Target, a bacterial plasmid stabilization protein: MYNLIVKKSVKKDIEDINRDDLQRIADNIRVLKFNPLPPGVKKIKKGKEFYYRLRQGNFRIGYRFDSTEKLIEIIYVRRRSERTYL

Starting binder, a nanobody: QVQLVESGGGLVQAGGSLRLSCAASGSIFHIDIMGWYRQAPGKERELVAAINSIGVTDYADSVKGRFTISRDNAKNTVYLQMNSLKPEDTAVYYCNFEARIRPDSIFVDTDYWGKGTPVTVSS

The site of interest on the target is mostly helical. It mixes hydrophobic residues, including Ile14, Leu22, Ala26, Ile29, Val31 and Phe34, with polar and charged ones such as Gln23, Asp27, Arg30 and Lys33, while a strand contributes Val6. Numbering is sequential along each chain and follows no antibody scheme.

All structures and binding effects here are computed rather than measured. Each round makes substitutions in the binding loops (CDR1, CDR2 and CDR3) of the parent sequence, the best design so far. The first parent is the starting nanobody, which has no reliable placement on the target.

Round 1. What happens when the binder's His30 goes to Ser in CDR1, with Ile106 to Val and Val108 to Asp in CDR3?

Prediction: Binding is expected to be weaker. Two side chains shrink and a negative charge appears, but neither design is placed firmly enough for contacts to explain the result.

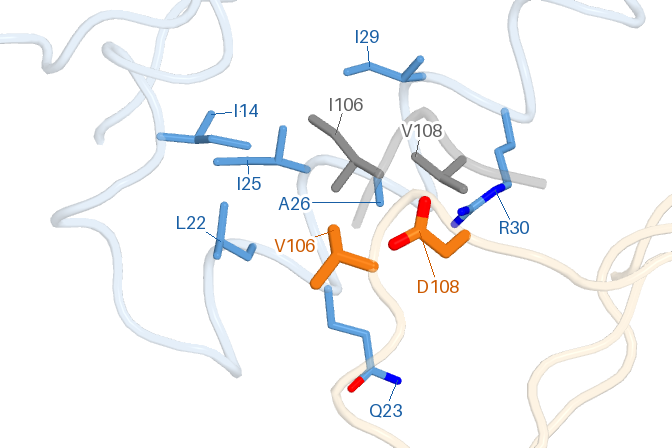
Ile106 to Val and Val108 to Asp, with old side chains in gray, new ones in orange and target residues, including Leu22, Ala26 and Arg30, in blue. These views use one predicted model apiece and draw its polar contacts as dashes; only those that persist from model to model count as bonds in the text.

Round 2. How does Ile106 to Val fare alongside Ile33 to Phe in CDR1 and Asp109 to Leu in CDR3?

Prediction: This set is expected to reduce affinity. The loops gain a ring and lose a charge, and their position on the target stays uncertain.

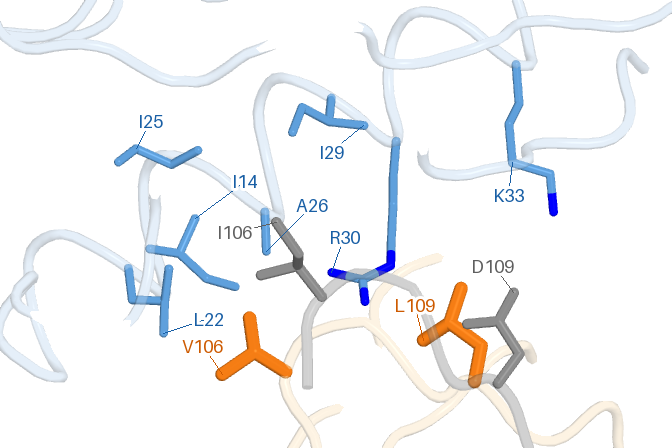
Ile106 to Val and Asp109 to Leu, with target residues including Leu22, Arg30 and Lys33.

Round 3. What if Ile33 to Phe joins the CDR3 substitutions Pro103 to Leu, Ile106 to Phe and Phe107 to Tyr?

Prediction: Predicted binding is weaker. Aromatic rings can bury a lot of surface, but no dependable fit emerges for these.

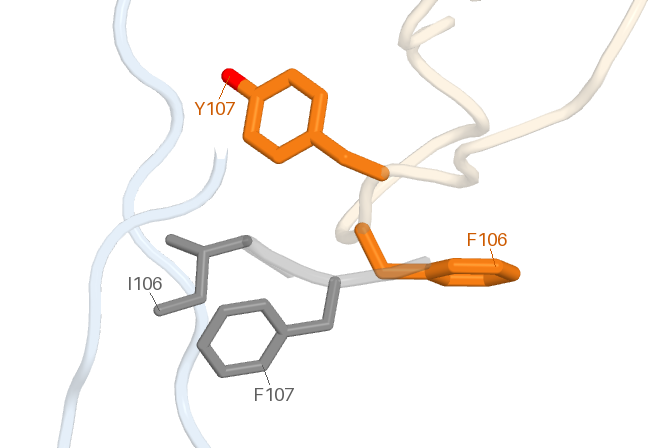
Ile106 to Phe and Phe107 to Tyr, with the parent overlaid on the new pose and no target residue near enough to draw.

Round 4. What follows from Asn52 to Lys and Thr57 to Ile in CDR2, plus Glu98 to Gln and Arg100 to Tyr in CDR3?

Prediction: The variant is expected to be a weaker binder. CDR3 gives up two charges, though there are no trustworthy contacts to show whether that matters.

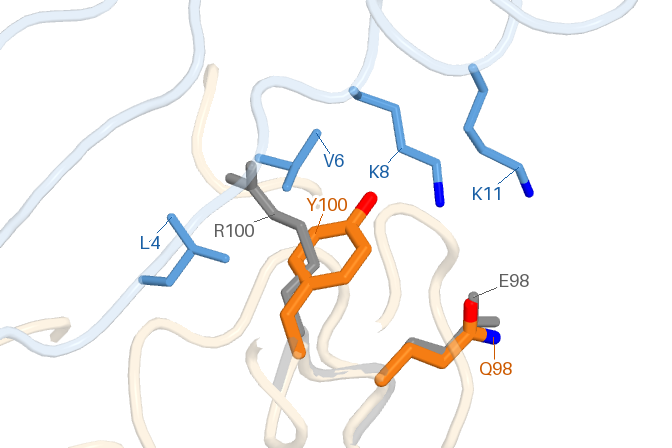
Arg100 to Tyr and Glu98 to Gln near target Leu4, Val6, Lys8 and Lys11, with the parent overlaid on the new pose.

Round 5. How about Asp58 to Ala in CDR2 with Phe107 to Pro in CDR3?

Prediction: The pair is expected to reduce affinity. Proline replaces an aromatic surface and restricts the backbone, but the unsettled pose leaves the cause open.

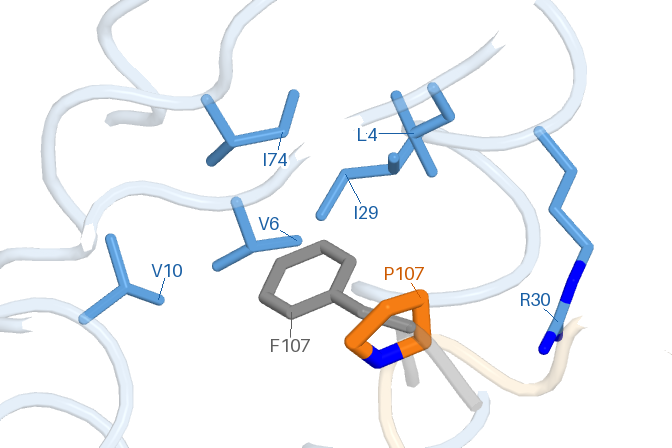
Phe107 to Pro, with target residues including Val6, Ile29 and Arg30.

Round 6. What comes of changing all three loops, with Phe29 to Tyr, Ala50 to Arg, Pro103 to His and Ile106 to Leu?

Prediction: Modelled binding is weaker. Three positions become more polar without giving the nanobody a definite place to sit.

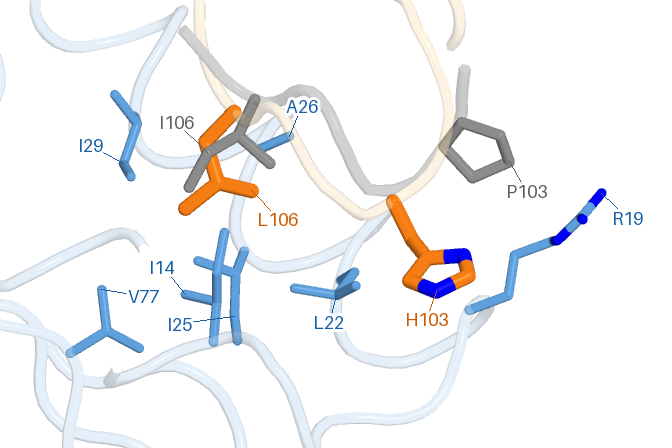
Ile106 to Leu and Pro103 to His, with target residues including Ile14, Arg19 and Leu22.

Round 7. What if only CDR2 changes, through Ala50 to Leu and Asp58 to Ser?

Prediction: A weaker binder is expected. The added bulk and the lost charge cannot be tied to any reliable contact.

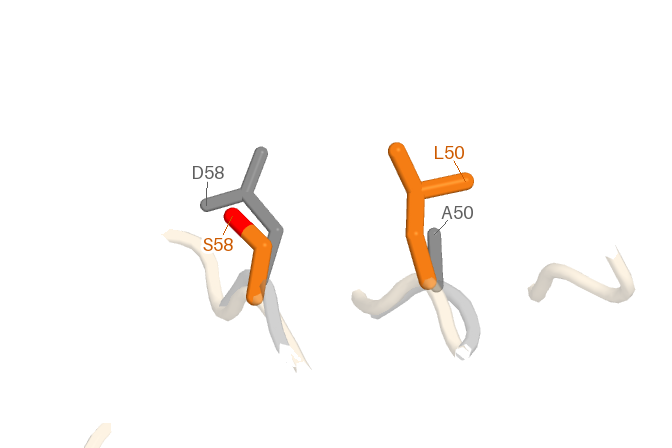
Ala50 to Leu and Asp58 to Ser, with the parent superimposed on the new pose and no target residue in drawing range.

Round 8. How does the binder respond to Pro103 to Ile and Phe107 to Glu in CDR3?

Prediction: Predicted binding is weaker. Glutamate is much harder to bury than phenylalanine, although its surroundings here are uncertain.

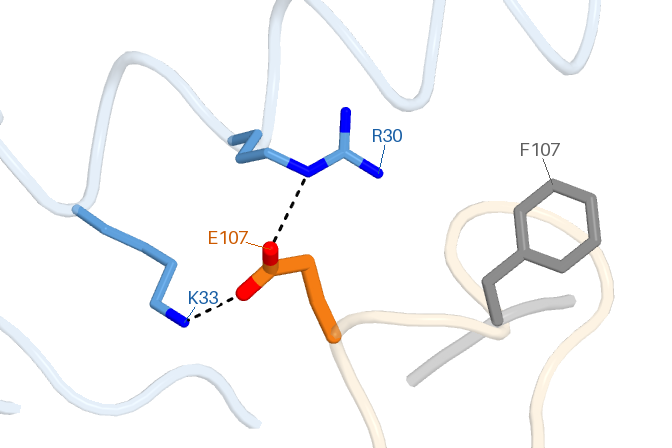
Phe107 to Glu near target Arg30 and Lys33, with the parent overlaid on the new pose.

Round 9. What do Asp58 to Val in CDR2 and Glu98 to Tyr and Pro103 to Trp in CDR3 do together?

Prediction: They are expected to reduce affinity. Removing two acids and adding hydrophobic bulk yields no well-defined interface.

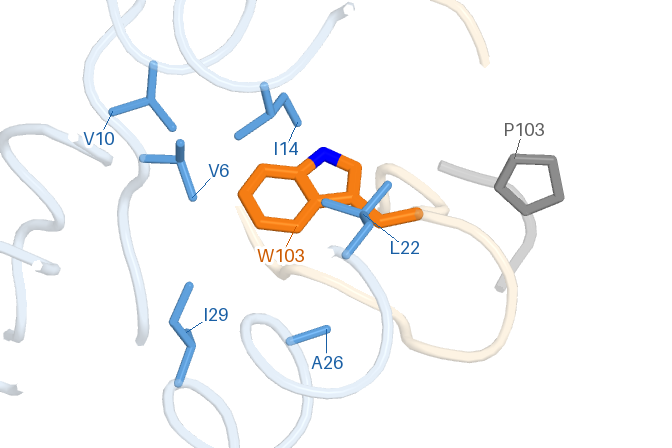
Pro103 to Trp near target residues including Val6, Ile14 and Ile29, with the parent overlaid on the new pose.

Round 10. What is the effect of Asp32 to Arg in CDR1 with Ile51 to Leu in CDR2?

Prediction: Computed binding is weaker. The charge reversal is the larger chemical change, but neither substitution is tested alone, and the placement remains doubtful.

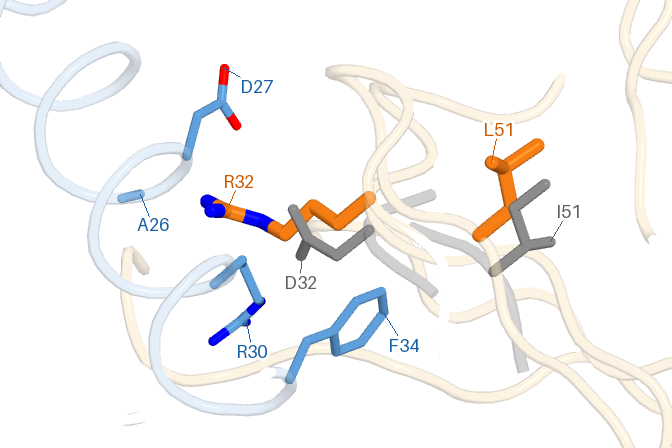
Asp32 to Arg and Ile51 to Leu, with target Ala26, Asp27, Arg30 and Phe34.

Round 11. Where do Ala50 to Thr and Ile51 to Gly in CDR2 lead, together with Arg100 to His in CDR3?

Prediction: This is expected to be a weaker binder. Glycine may loosen the base of CDR2, though no firm pose supports that inference.

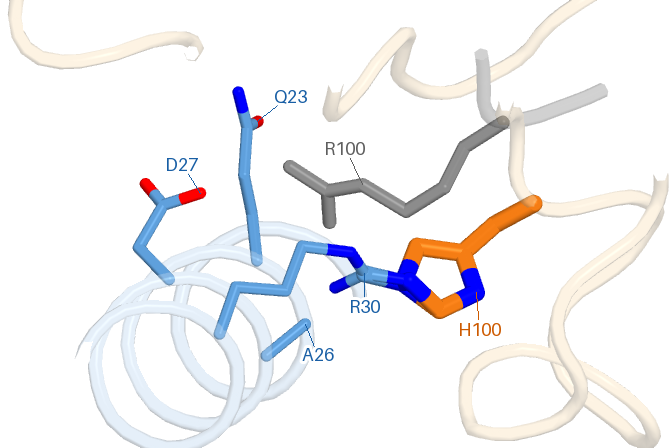
Arg100 to His, with target Gln23, Ala26, Asp27 and Arg30.

Round 12. What about two larger side chains, Ala50 to Lys in CDR2 and Val108 to Trp in CDR3?

Prediction: Affinity is expected to fall. The modelled complex is too uncertain to say why.

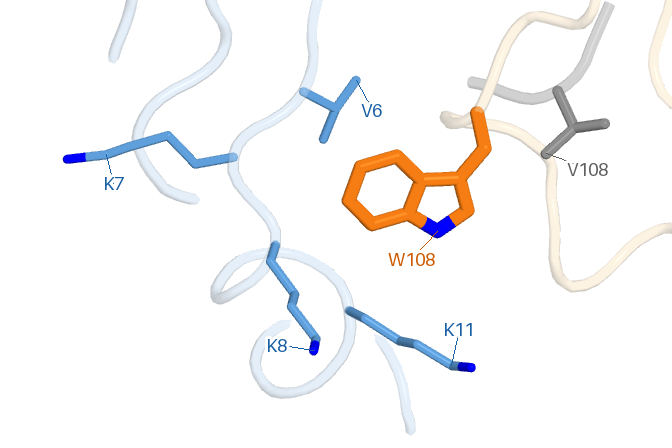
Val108 to Trp, with target Val6, Lys7, Lys8 and Lys11.

Round 13. How does Asp32 to Asn in CDR1 combine with Glu98 to Asp, Arg100 to Gly and Phe107 to Leu in CDR3?

Prediction: Predicted binding is weaker. All three CDR3 side chains get smaller, again without interpretable contacts.

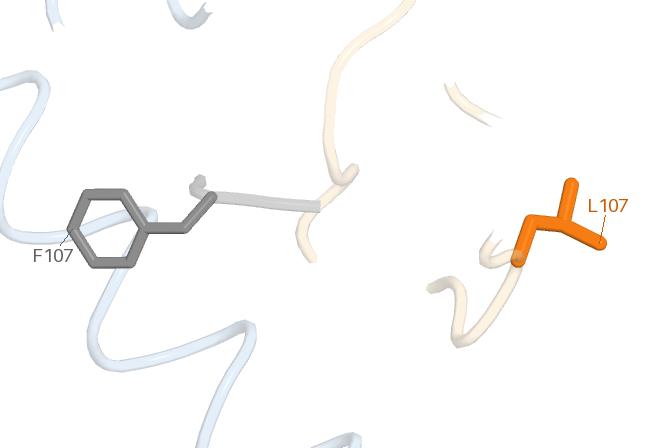
Phe107 to Leu, with the parent superimposed on the new pose and no target residue close enough to show.

Round 14. What results from Ala50 to Gly and Ile54 to Ser in CDR2, with Ile106 to Met in CDR3?

Prediction: These are expected to reduce affinity. CDR2 loses hydrophobic surface and the pose is unresolved. The starting nanobody is still the parent sequence.

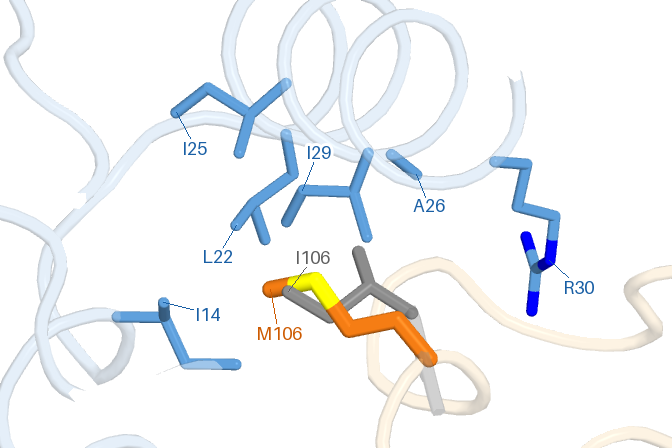
Ile106 to Met, with target residues including Ile14, Leu22 and Ile29.

Round 15. What happens with Phe29 to Tyr and His30 to Arg in CDR1, Asp58 to Lys in CDR2 and Ile106 to Val in CDR3?

Prediction: Predicted binding is stronger, and all four substitutions enter the parent sequence. The nanobody now takes a definite position. Its Arg30 forms a salt bridge with target Asp27, and its Lys58 lies against target Phe34, a contact suited to lysine's long hydrocarbon stem. Binder Val106 rests on target Leu22 and hydrogen bonds through its backbone to target Arg30, while binder Tyr29 only grazes target Arg19 and Gln23.

Tyr29 and Val106 also appear in earlier, rejected sets. The two new basic residues are therefore plausible contributors, but no variant isolates them.

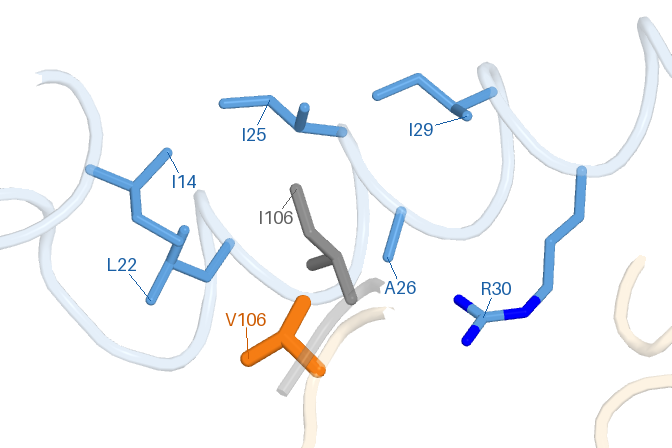
Ile106 to Val, with target residues including Leu22, Ala26 and Arg30.

Round 16. What if CDR1 takes Tyr29 to Arg, Arg30 to Lys and Asp32 to Gln, while CDR3 takes Asp109 to Tyr?

Prediction: Predicted binding is far weaker, so the parent sequence stays. In the parent, binder Arg30 pairs with target Asp27, and binder Asp32 and Asp109 both form salt bridges with target Arg30, whereas Tyr29 makes little contact. The variant removes both acids and can no longer be placed reliably. Disrupting these charge pairs is a likely cause, though the four substitutions cannot be separated.

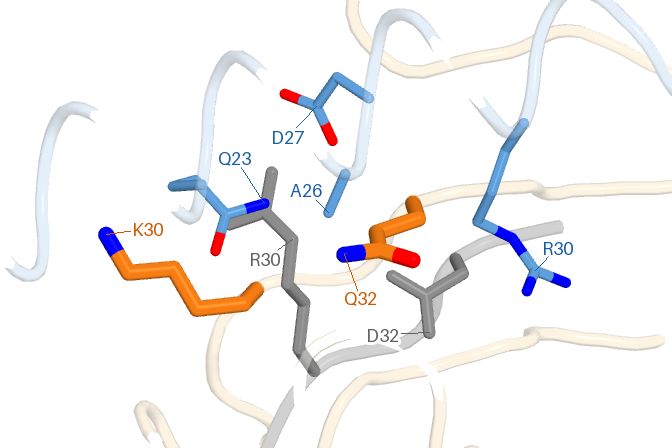
Binder Asp32 to Gln and Arg30 to Lys, with target Gln23, Ala26, Asp27 and Arg30.

Round 17. How do Asp32 to Asn in CDR1 and Asp111 to Pro in CDR3 fare?

Prediction: The pair is expected to enhance affinity, and both are carried forward. Binder Asp32 has mixed surroundings, bridging to target Arg30 while sitting near the like charge of target Asp27. Asparagine, similar in size but neutral, gives up the salt bridge, removes the repulsion and still lies against target Arg30. Binder position 111 has no consistent target contact before or after, and binder Lys58 gains a hydrogen bond to the backbone of target Phe34.

Relief of repulsion may outweigh the lost bridge, though proline could also act by shaping CDR3. Context may matter too, since Asn32 belongs to the rejected set of round 13.

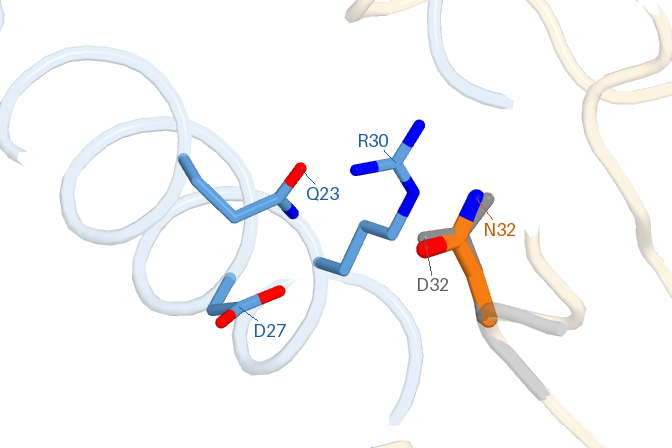
Asp32 to Asn, with target Gln23, Asp27 and Arg30.

Round 18. What comes of Lys58 to Arg in CDR2, with Val106 to Phe and Phe107 to Met in CDR3?

Prediction: The variant is expected to be a much weaker binder and is not kept. Binder Arg58 retains lysine's packing and hydrogen bond with target Phe34, which points suspicion toward CDR3. There, Phe106 reaches target Ile14 and Ala26 as well as Leu22, but the backbone hydrogen bond to target Arg30 disappears. Binder Met107 still meets target Val6, Ala26 and Ile29, while exchanging Ile14 for Arg30.

One reading is that this hydrophobic patch suits a rigid ring at 107 with a small neighbour at 106. Touching more residues need not mean fitting better.

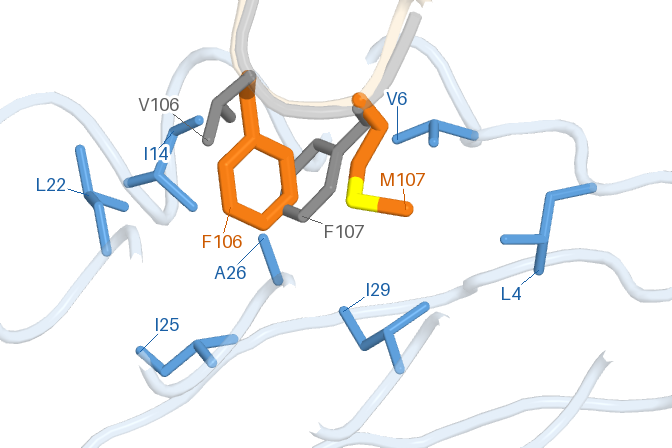
Phe107 to Met and Val106 to Phe, with target residues including Val6, Ile14, Leu22, Ala26 and Ile29.

Round 19. What follows from Ile31 to Val in CDR1, Asn52 to Thr in CDR2 and Val108 to Tyr in CDR3?

Prediction: Predicted binding is far stronger, and all three join the parent sequence. Where binder Asn52 touches only target Phe34, Thr52, with its methyl group, also meets target Val31. Binder Ile54 gains contact with that same valine, and binder Val56 shifts to it from target Phe34. A close approach between the like charges of binder Arg100 and target Arg30 also vanishes.

Before and after, binder position 31 has no lasting target contact and position 108 only brushes target Arg30. Better CDR2 packing is thus a reasonable inference, although indirect effects of those two substitutions remain possible.

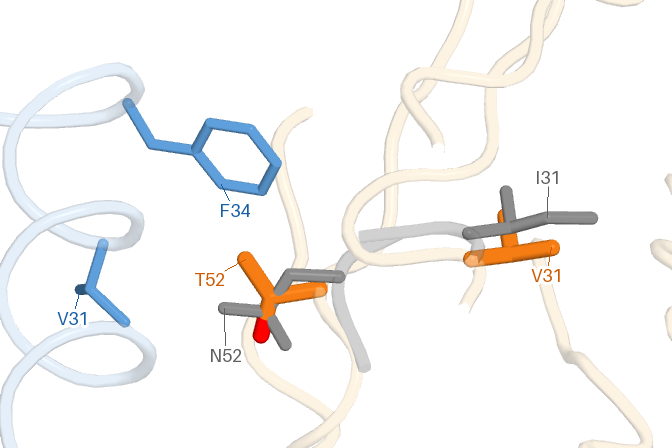
Binder Asn52 to Thr and Ile31 to Val, with target Val31 and Phe34.

The best design overall combines the substitutions of rounds 15, 17 and 19: QVQLVESGGGLVQAGGSLRLSCAASGSIYRVNIMGWYRQAPGKERELVAAITSIGVTKYADSVKGRFTISRDNAKNTVYLQMNSLKPEDTAVYYCNFEARIRPDSVFYDTPYWGKGTPVTVSS

Its modelled interface is well defined, and its predicted binding is far stronger than that of the starting nanobody.

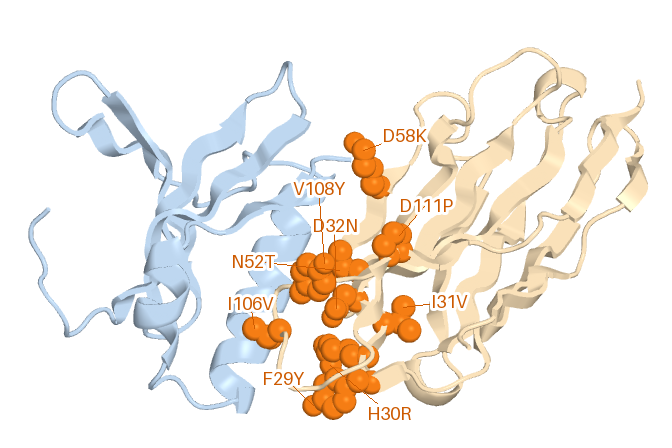
The whole final complex, with the target in pale blue, the binder in pale orange and side chains that differ from the start as orange spheres.

For this target, the predictions favor covering two hydrophobic patches and matching the charges between them. At one patch, binder Phe107 sets an aromatic ring against target Val6, Ile14, Ala26 and Ile29, while the compact binder Val106 meets target Leu22 and Gln23 and keeps its backbone bond to target Arg30. At the other, binder Ile33, Ala50, Thr52, Ile54 and Val56 cover target Val31 and Phe34 with small or branched side chains, and the long binder Lys58 adds packing and a hydrogen bond at that phenylalanine.

Among the polar contacts, target Asp27 is matched by a positive charge at binder Arg30 and a hydrogen bond from binder Ser53. Target Arg30 takes an acid at binder Asp109 and a neutral neighbour at binder Asn32. Binder Glu98 pairs with target Lys33, and binder Arg100 hydrogen bonds to target Gln23.

The predictions argue against leaving an acid beside target Asp27, stripping both acidic partners from target Arg30, or moving the binder's aromatic ring from 107 to 106. Because every round changes several residues, these preferences are best supported as combinations.